A nanobody against a bacterial AMP-binding enzyme C-terminal domain

The starting design was a nanobody that lay with its CDR3 along a strand of the target, a bacterial AMP-binding enzyme C-terminal domain-containing protein, and its CDR1 and CDR2 against a neighbouring loop. All structures and binding changes described here were computed, not measured.

Target sequence: MVISGGFNVYPREVEEVLWSHPAVQDCAVVGVPDEKWGEALKAVVELKPGRSVEPAELIALCRERLGGVKTPKSVEFWEALPRSPAGKVKRREIRERYWAGRERSI

Starting nanobody: QVQLQESGGGLVQPGGSLRLSCAASGFTFSDHNMYWVRQAPEKGLEWVSTIYAEDGNTYYKDSVKGRFTVSRDNAKNTLYLQMNSLKPEDAAQYYCAKIVEYFADTGETRYSRGQGTQVTVSS

Predicted starting complex, target first:
Amino acid sequence: MVISGGFNVYPREVEEVLWSHPAVQDCAVVGVPDEKWGEALKAVVELKPGRSVEPAELIALCRERLGGVKTPKSVEFWEALPRSPAGKVKRREIRERYWAGRERSI
Amino acid sequence: QVQLQESGGGLVQPGGSLRLSCAASGFTFSDHNMYWVRQAPEKGLEWVSTIYAEDGNTYYKDSVKGRFTVSRDNAKNTLYLQMNSLKPEDAAQYYCAKIVEYFADTGETRYSRGQGTQVTVSS
Repeated sequence: MVISGGFNVYPREVEEVLWSHPAVQDCAVVGVPDEKWGEALKAVVELKPGRSVEPAELIALCRERLGGVKTPKSVEFWEALPRSPAGKVKRREIRERYWAGRERSI
Repeated sequence: QVQLQESGGGLVQPGGSLRLSCAASGFTFSDHNMYWVRQAPEKGLEWVSTIYAEDGNTYYKDSVKGRFTVSRDNAKNTLYLQMNSLKPEDAAQYYCAKIVEYFADTGETRYSRGQGTQVTVSS
């Protein structure tokens, strides 16, 4: 769960919408530091081989399906998401890249 | 690591032509929409052109439509910009780029880009 603008947002709900796009291989929705909101949703996306998508299209898909509150504030593309040996995306490792060097009280 | 290396810039007279090239490595070039952006002295980064990876569709800033043509060669991991009918206002450092990050509220885009190649247009 990520708190965005005083609302609770569940990453899985957003990830399921992103997974529905034919260009998306996998993704992780994480909370990242944000100057305006303290914490904001970011979609970290790995594309399928041979496929592409404009980030604004992914944002528009999320807005249409979920509404503005649940829509990520940013999209970032990674060549490959970190995965466990079982094939699960390592959300903590992705999140840590954005929070590294920051003190976290929660 | 993403590496982009632009070349082909130079000095031309108004009305002249240049062809820019960009060698790409460190990522799967064929999977990514590619962009040309430019920066004139004391100005911000300005989008010039986009070419989509999947369908090859091209898009241009209004001021360059009909004069510039973007293309790609996925087998050579190379992006091109053919610039015809150059004007003094086209003078800038030109960068080959891919999107790294997009901010939905502002529309701001962070690019991974090379060192750029200088285009100078003088009478």

Numbering runs sequentially along each chain and follows no antibody scheme. The binder's Val100, Tyr102 and Ala104 made backbone hydrogen bonds with the target's Phe77, Val75 and Lys73, while the Tyr102 side chain rested on a target helix. Salt bridges joined the binder's Glu54, Glu101 and Arg110 to the target's Arg51, Lys42 and Glu76, respectively. Each mutant was compared with the baseline, the best design up to that point.

The first mutant had serine in place of Ala53, a CDR2 residue that grazed the target's Ser52. It ranked about the same and was not kept. The serine hydrogen bonded to Ser52, but such a bond may gain little when it replaces bonds to water.

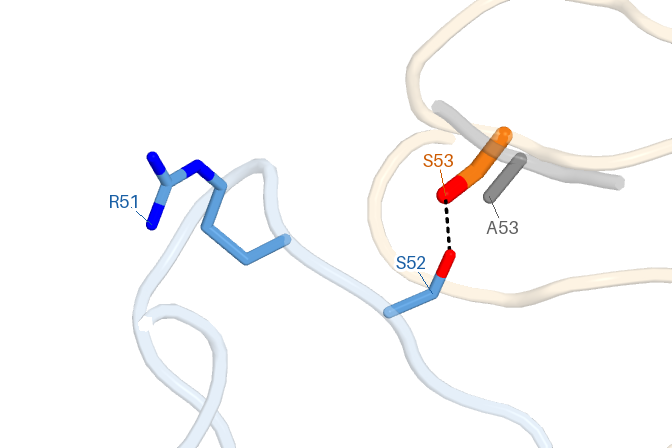
Serine in place of Ala53 near the target's Arg51 and Ser52, with the old side chain gray, the new one orange and target residues blue. In every panel, a dashed line is a polar contact in that particular model; a bond that most other predictions lack is treated as absent in the text.

The next had glutamate in place of Asp31 and methionine in place of Asp105. In CDR1, Asp31 had rested on the target's Pro49 and hydrogen bonded to the Gly50 backbone; in CDR3, Asp105 had only brushed the target's Trp37 and Lys73. The pair was predicted to bind worse and was dropped. The mutant could not be placed reliably on the target, leaving the cause unclear.

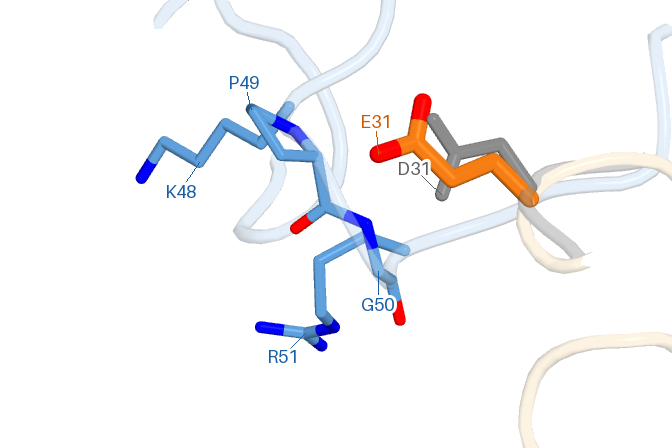
Glutamate in place of Asp31, overlaid on the earlier pose beside the target's Lys48, Pro49, Gly50 and Arg51.

Lysine in place of Tyr35 came with valine in place of Ile99. Tyr35, in CDR1, had leaned on and hydrogen bonded to the target's Glu54, while Ile99, in CDR3, touched the target's Pro55 and Phe77. The modelled interaction got far stronger, and this became the baseline. Lys35 formed a salt bridge with the target's Glu54, and Val99 kept the isoleucine's contacts. Charge pairing seemed the likelier explanation, though neither mutation was tested alone.

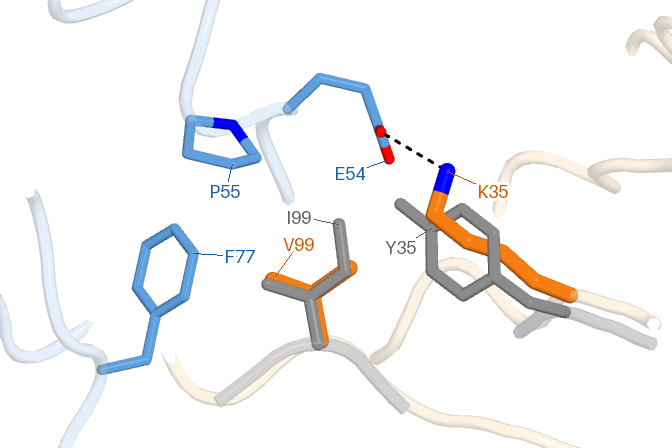
Lysine in place of Tyr35 and valine in place of Ile99, with the target's Glu54, Pro55 and Phe77.

Another mutant had aspartate in place of Lys35, the partner of the target's Glu54, and valine in place of Tyr102, which had covered Pro55, Ala56 and Ile59 on the target helix. It ranked far worse and was discarded. No dependable binding arrangement emerged. Aspartate would plausibly repel the glutamate, and valine would cover less of the helix, but the effects could not be separated.

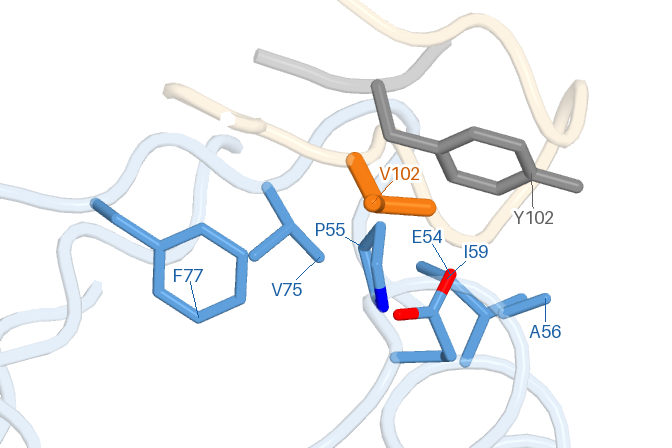
Valine in place of Tyr102, overlaid on the earlier pose near the target's Pro55, Ala56, Ile59 and Val75.

Arginine in place of Tyr102 changed that helix contact alone. This mutation was expected to hurt greatly, so tyrosine stayed. The complex could not be modelled with confidence, but a flexible, charged side chain probably suited the nonpolar patch much less than an aromatic ring did.

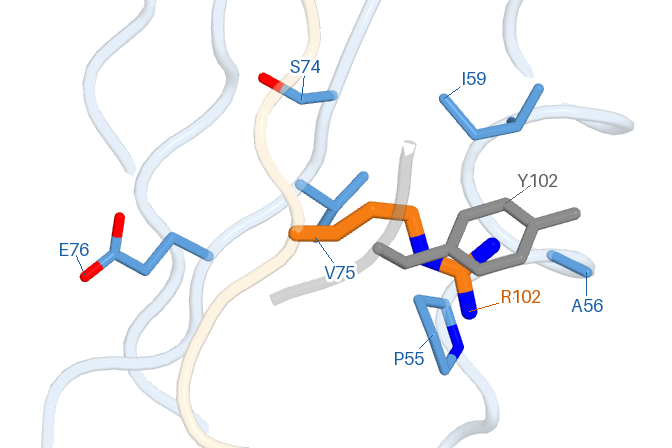
Arginine in place of Tyr102, overlaid on the earlier pose near the target's Pro55, Ala56, Ile59 and Val75.

Glutamate in place of Tyr102, again over the helix, was combined with arginine in place of Glu101, which had paired with the target's Lys42 while lying against the like-charged Glu76. Predicted binding was far worse, and the baseline stood. The mutant's position was uncertain. Arginine might have traded repulsion from Glu76 for repulsion from Lys42, while glutamate would bring charge to the nonpolar patch.

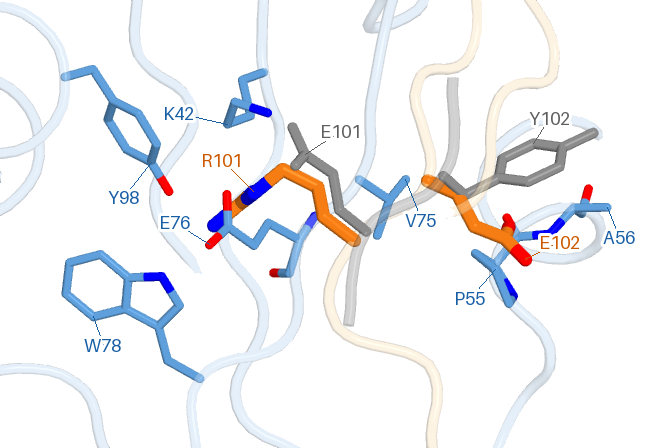
Arginine in place of Glu101 and glutamate in place of Tyr102, overlaid on the earlier pose near the target's Lys42, Pro55, Ala56 and Glu76.

Next came tryptophan in place of Tyr52 in CDR2 and tyrosine in place of Phe103 in CDR3. The old rings had lain against the target's Glu54 and Ser74, respectively. The mutant ranked worse and was set aside. Tyr103 still met Ser74, but Trp52 hardly reached the glutamate, suggesting, without isolating the cause, that the larger ring fitted poorly.

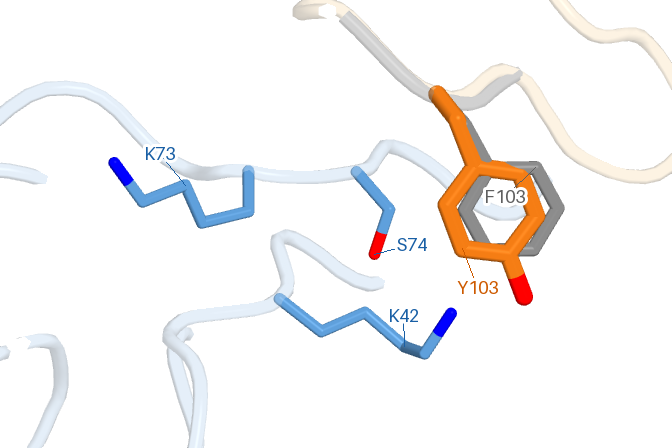
Tyrosine in place of Phe103, with the target's Lys42, Lys73 and Ser74.

Glutamate in place of Asp105 lengthened a side chain that had skimmed the target's Trp37 and Lys73. The modelled interaction was essentially unchanged, and aspartate stayed. Glu105 settled against Lys73 but formed no salt bridge, and this peripheral contact apparently added little.

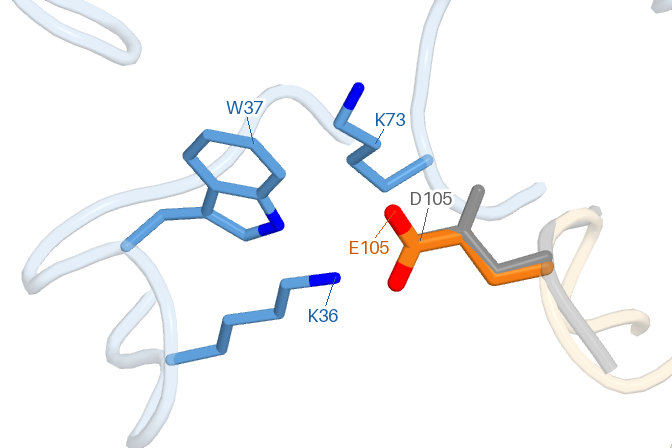
Glutamate in place of Asp105, with the target's Lys36, Trp37 and Lys73.

Aspartate in place of the binder's Glu54 was paired with tyrosine in place of Ala104. The glutamate had bridged to the target's Arg51; the alanine had touched the target's Ile59 and bonded to the Lys73 backbone. This mutant was predicted to bind far worse and was rejected. Asp54 lost Arg51 and only grazed the target's Gly50 and Ser52. Tyr104 kept the alanine's contacts and packed on the target's Arg63, Thr71 and Lys73, hydrogen bonding to Arg63. Either the lost salt bridge or the cost of fitting a large ring could have outweighed those additions.

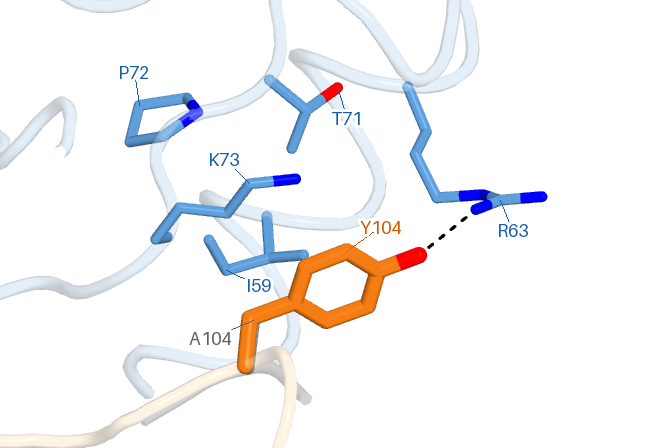
Tyrosine in place of Ala104, with the target's Ile59, Arg63, Thr71, Pro72 and Lys73.

Within CDR3, serine in place of Val100 accompanied phenylalanine in place of Arg110. Val100 had bonded to the backbone of the target's Phe77, and Arg110 had paired with the target's Glu76. The modelled interaction became far weaker, so neither was kept. Ser100 preserved the backbone bond, but Phe110 found no lasting contact, and the binder's Glu54 stopped packing against the target's Arg51. Losing the Glu76 salt bridge was a likely cause, although serine also favors a strand shape less than valine does.

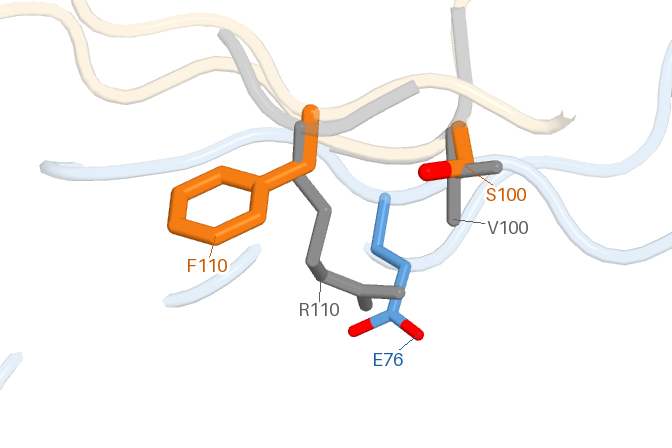
Serine in place of Val100 and phenylalanine in place of Arg110, with the target's Glu76.

Tryptophan in place of Asp31 altered the residue that touched the target's Pro49 and hydrogen bonded to the Gly50 backbone. It ranked better and joined the baseline. Trp31 lay against both Pro49 and Gly50. Aromatic rings often stack well on proline, which probably more than repaid the lost hydrogen bond.

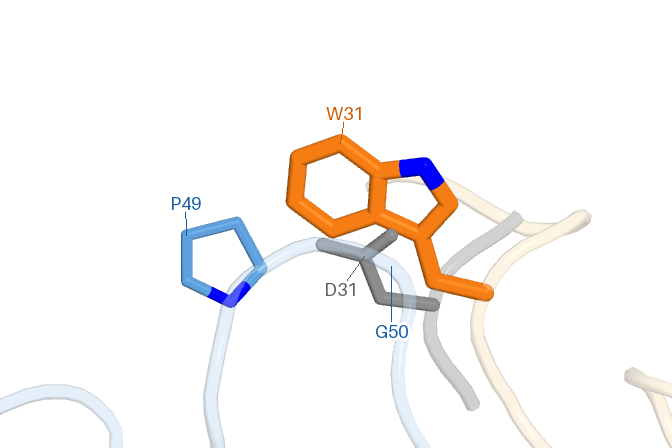
Tryptophan in place of Asp31, with the target's Pro49 and Gly50.

Nearby in CDR1 came phenylalanine in place of Asn33, which had hydrogen bonded to the target's Ser52 and Glu54. The mutation was expected to help and was carried forward. Phe33 nestled against the target's Leu47, Ser52, Val53 and Phe77, likely burying a largely nonpolar surface.

Its neighbours adjusted too. Trp31 exchanged packing on the target's Gly50 for a backbone hydrogen bond, His32 bonded to the target's Glu79, and Tyr52 shifted from the target's Glu54 to Ser52. The binder's Glu54 lost a hydrogen bond to that serine's backbone.

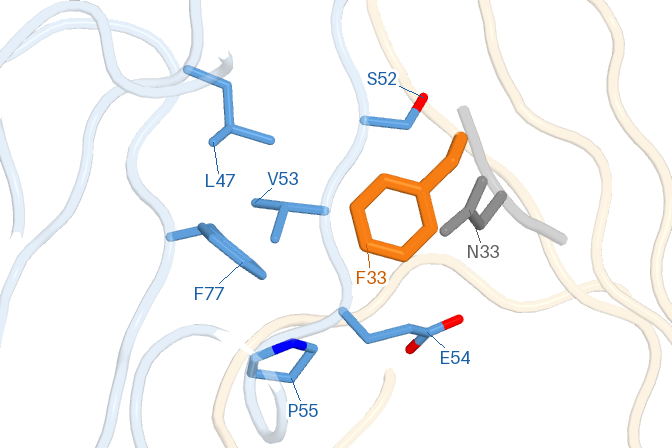
Phenylalanine in place of Asn33, with the target's Leu47, Ser52, Val53, Glu54 and Phe77.

Aspartate in place of Lys35 was then tried with isoleucine in place of Tyr102, changing the residues that met the target's Glu54 and its helix. The mutant ranked far worse, leaving the baseline intact. There was no trustworthy model of its contacts. Charge repulsion was again plausible, as was a poor match between a branched side chain and the surface the ring had covered.

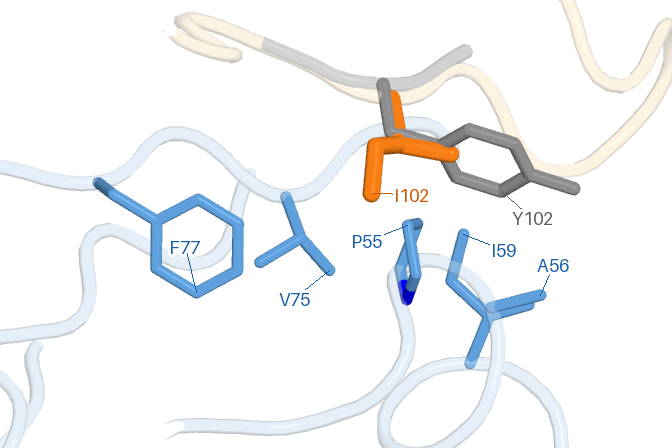
Isoleucine in place of Tyr102, with the target's Pro55, Ala56, Ile59, Val75 and Phe77.

Aspartate in place of Ser30 changed a CDR1 residue in faint contact with the target's Gly50. Predicted binding stayed about level, and serine was retained. Asp30 made the same glancing contact, so its charge seemingly had nothing to engage.

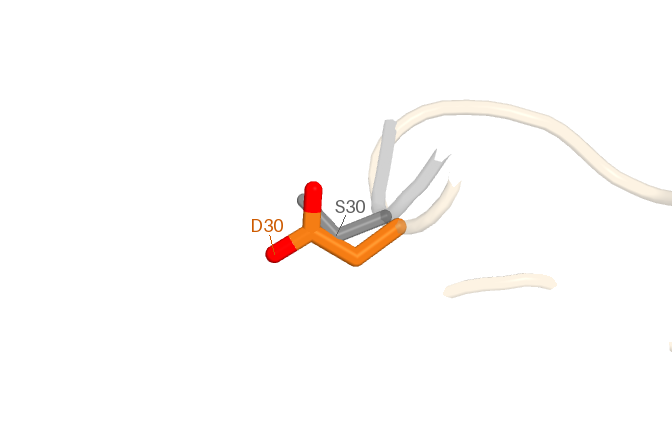
Aspartate in place of Ser30, with no target residue near enough to be drawn.

Glutamine in place of the binder's Glu54 followed. In this baseline the glutamate lay against the target's Gly50 and shared a backbone hydrogen bond with it. The two designs ranked about equally, so glutamate remained. Gln54 kept those contacts, and with the earlier salt bridge to the target's Arg51 already absent, the charge appeared dispensable.

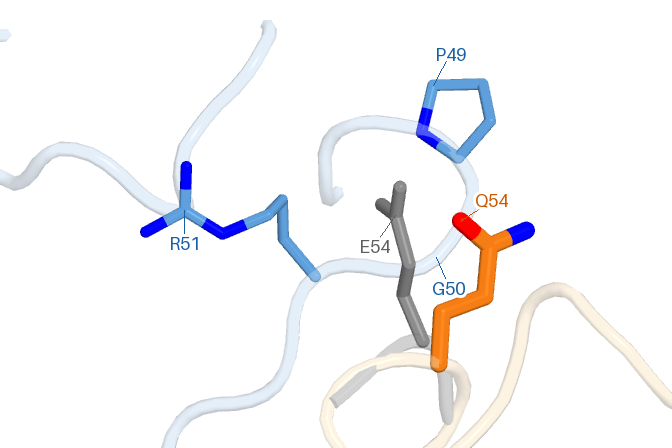
Glutamine in place of the binder's Glu54, with the target's Pro49, Gly50 and Arg51.

Tyrosine in place of Trp31 came with asparagine in place of Tyr102, replacing the rings on the target's Pro49 and on its helix. The modelled interaction weakened, and both were dropped. Each new residue kept its predecessor's contacts, while Val100 gained contact with the target's Glu76 and Glu101 touched and hydrogen bonded to the target's Ser74. The contacts therefore did not explain the loss, though smaller side chains may have buried less nonpolar surface.

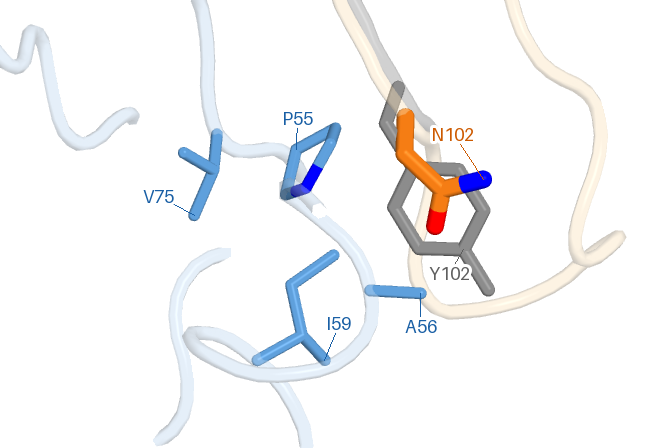
Asparagine in place of Tyr102, with the target's Pro55, Ala56, Ile59 and Val75.

Another mutant had tyrosine in place of Ala53, which by then rested on the target's Gly50 and hydrogen bonded through its backbone to Ser52. It was predicted to bind far worse and was not adopted. Tyr53 still touched Gly50 but lost the Ser52 bond, and the binder's Trp31 and Glu54 lost their backbone bonds to Gly50. Phe33 left the target's Phe77, although it gained a backbone bond to Ser52. Since serine had been tolerated here in the starting design, the ring's bulk probably displaced the surrounding loops.

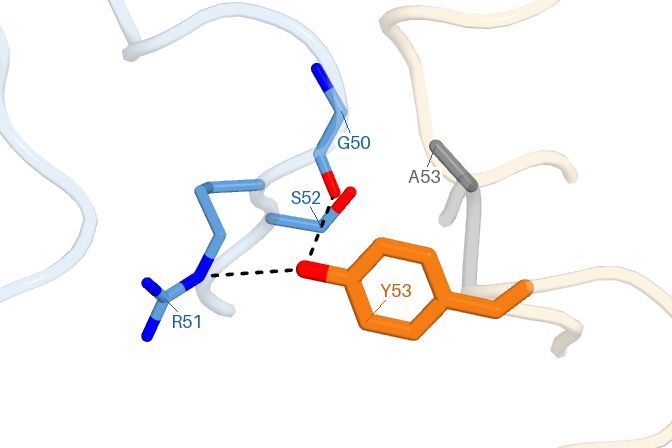
Tyrosine in place of Ala53, with the target's Gly50, Arg51 and Ser52.

The best design overall carried tryptophan in place of Asp31, phenylalanine in place of Asn33, lysine in place of Tyr35 and valine in place of Ile99. It ranked far better than the start, and its interface was predicted with confidence.

Final nanobody: QVQLQESGGGLVQPGGSLRLSCAASGFTFSWHFMKWVRQAPEKGLEWVSTIYAEDGNTYYKDSVKGRFTVSRDNAKNTLYLQMNSLKPEDAAQYYCAKVVEYFADTGETRYSRGQGTQVTVSS

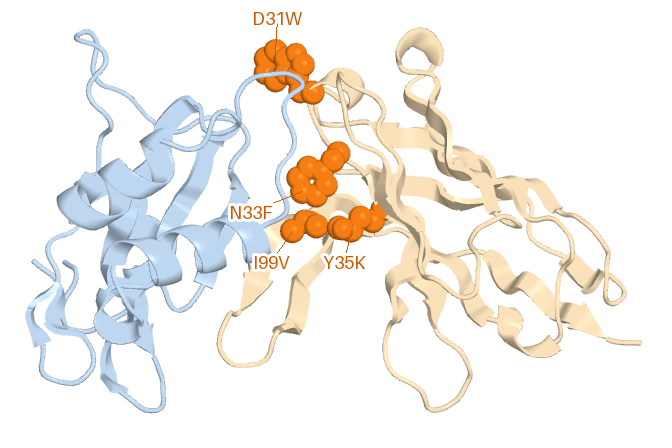
The whole final complex, with the target pale blue, the binder pale orange and the side chains that differ from the start as orange spheres.

The predictions favored a binder whose backbone at positions 100, 102 and 104 paired with the target from Phe77 to Lys73, flanked by aromatic side chains: tryptophan at 31 on the target's Pro49, phenylalanine at 33 against its Leu47, Val53 and Phe77, and tyrosine at 102 over its helix. They also favored lysine at 35 and arginine at 110 facing the target's Glu54 and Glu76, with valine at 99 on its Pro55 and Phe77, though that evidence came only from paired mutations. Modest changes at binder positions 30 and 105 mattered little. The things to avoid were bulk at 53, charge at 102 and, less certainly, a smaller side chain at 102 or an acidic one at 35.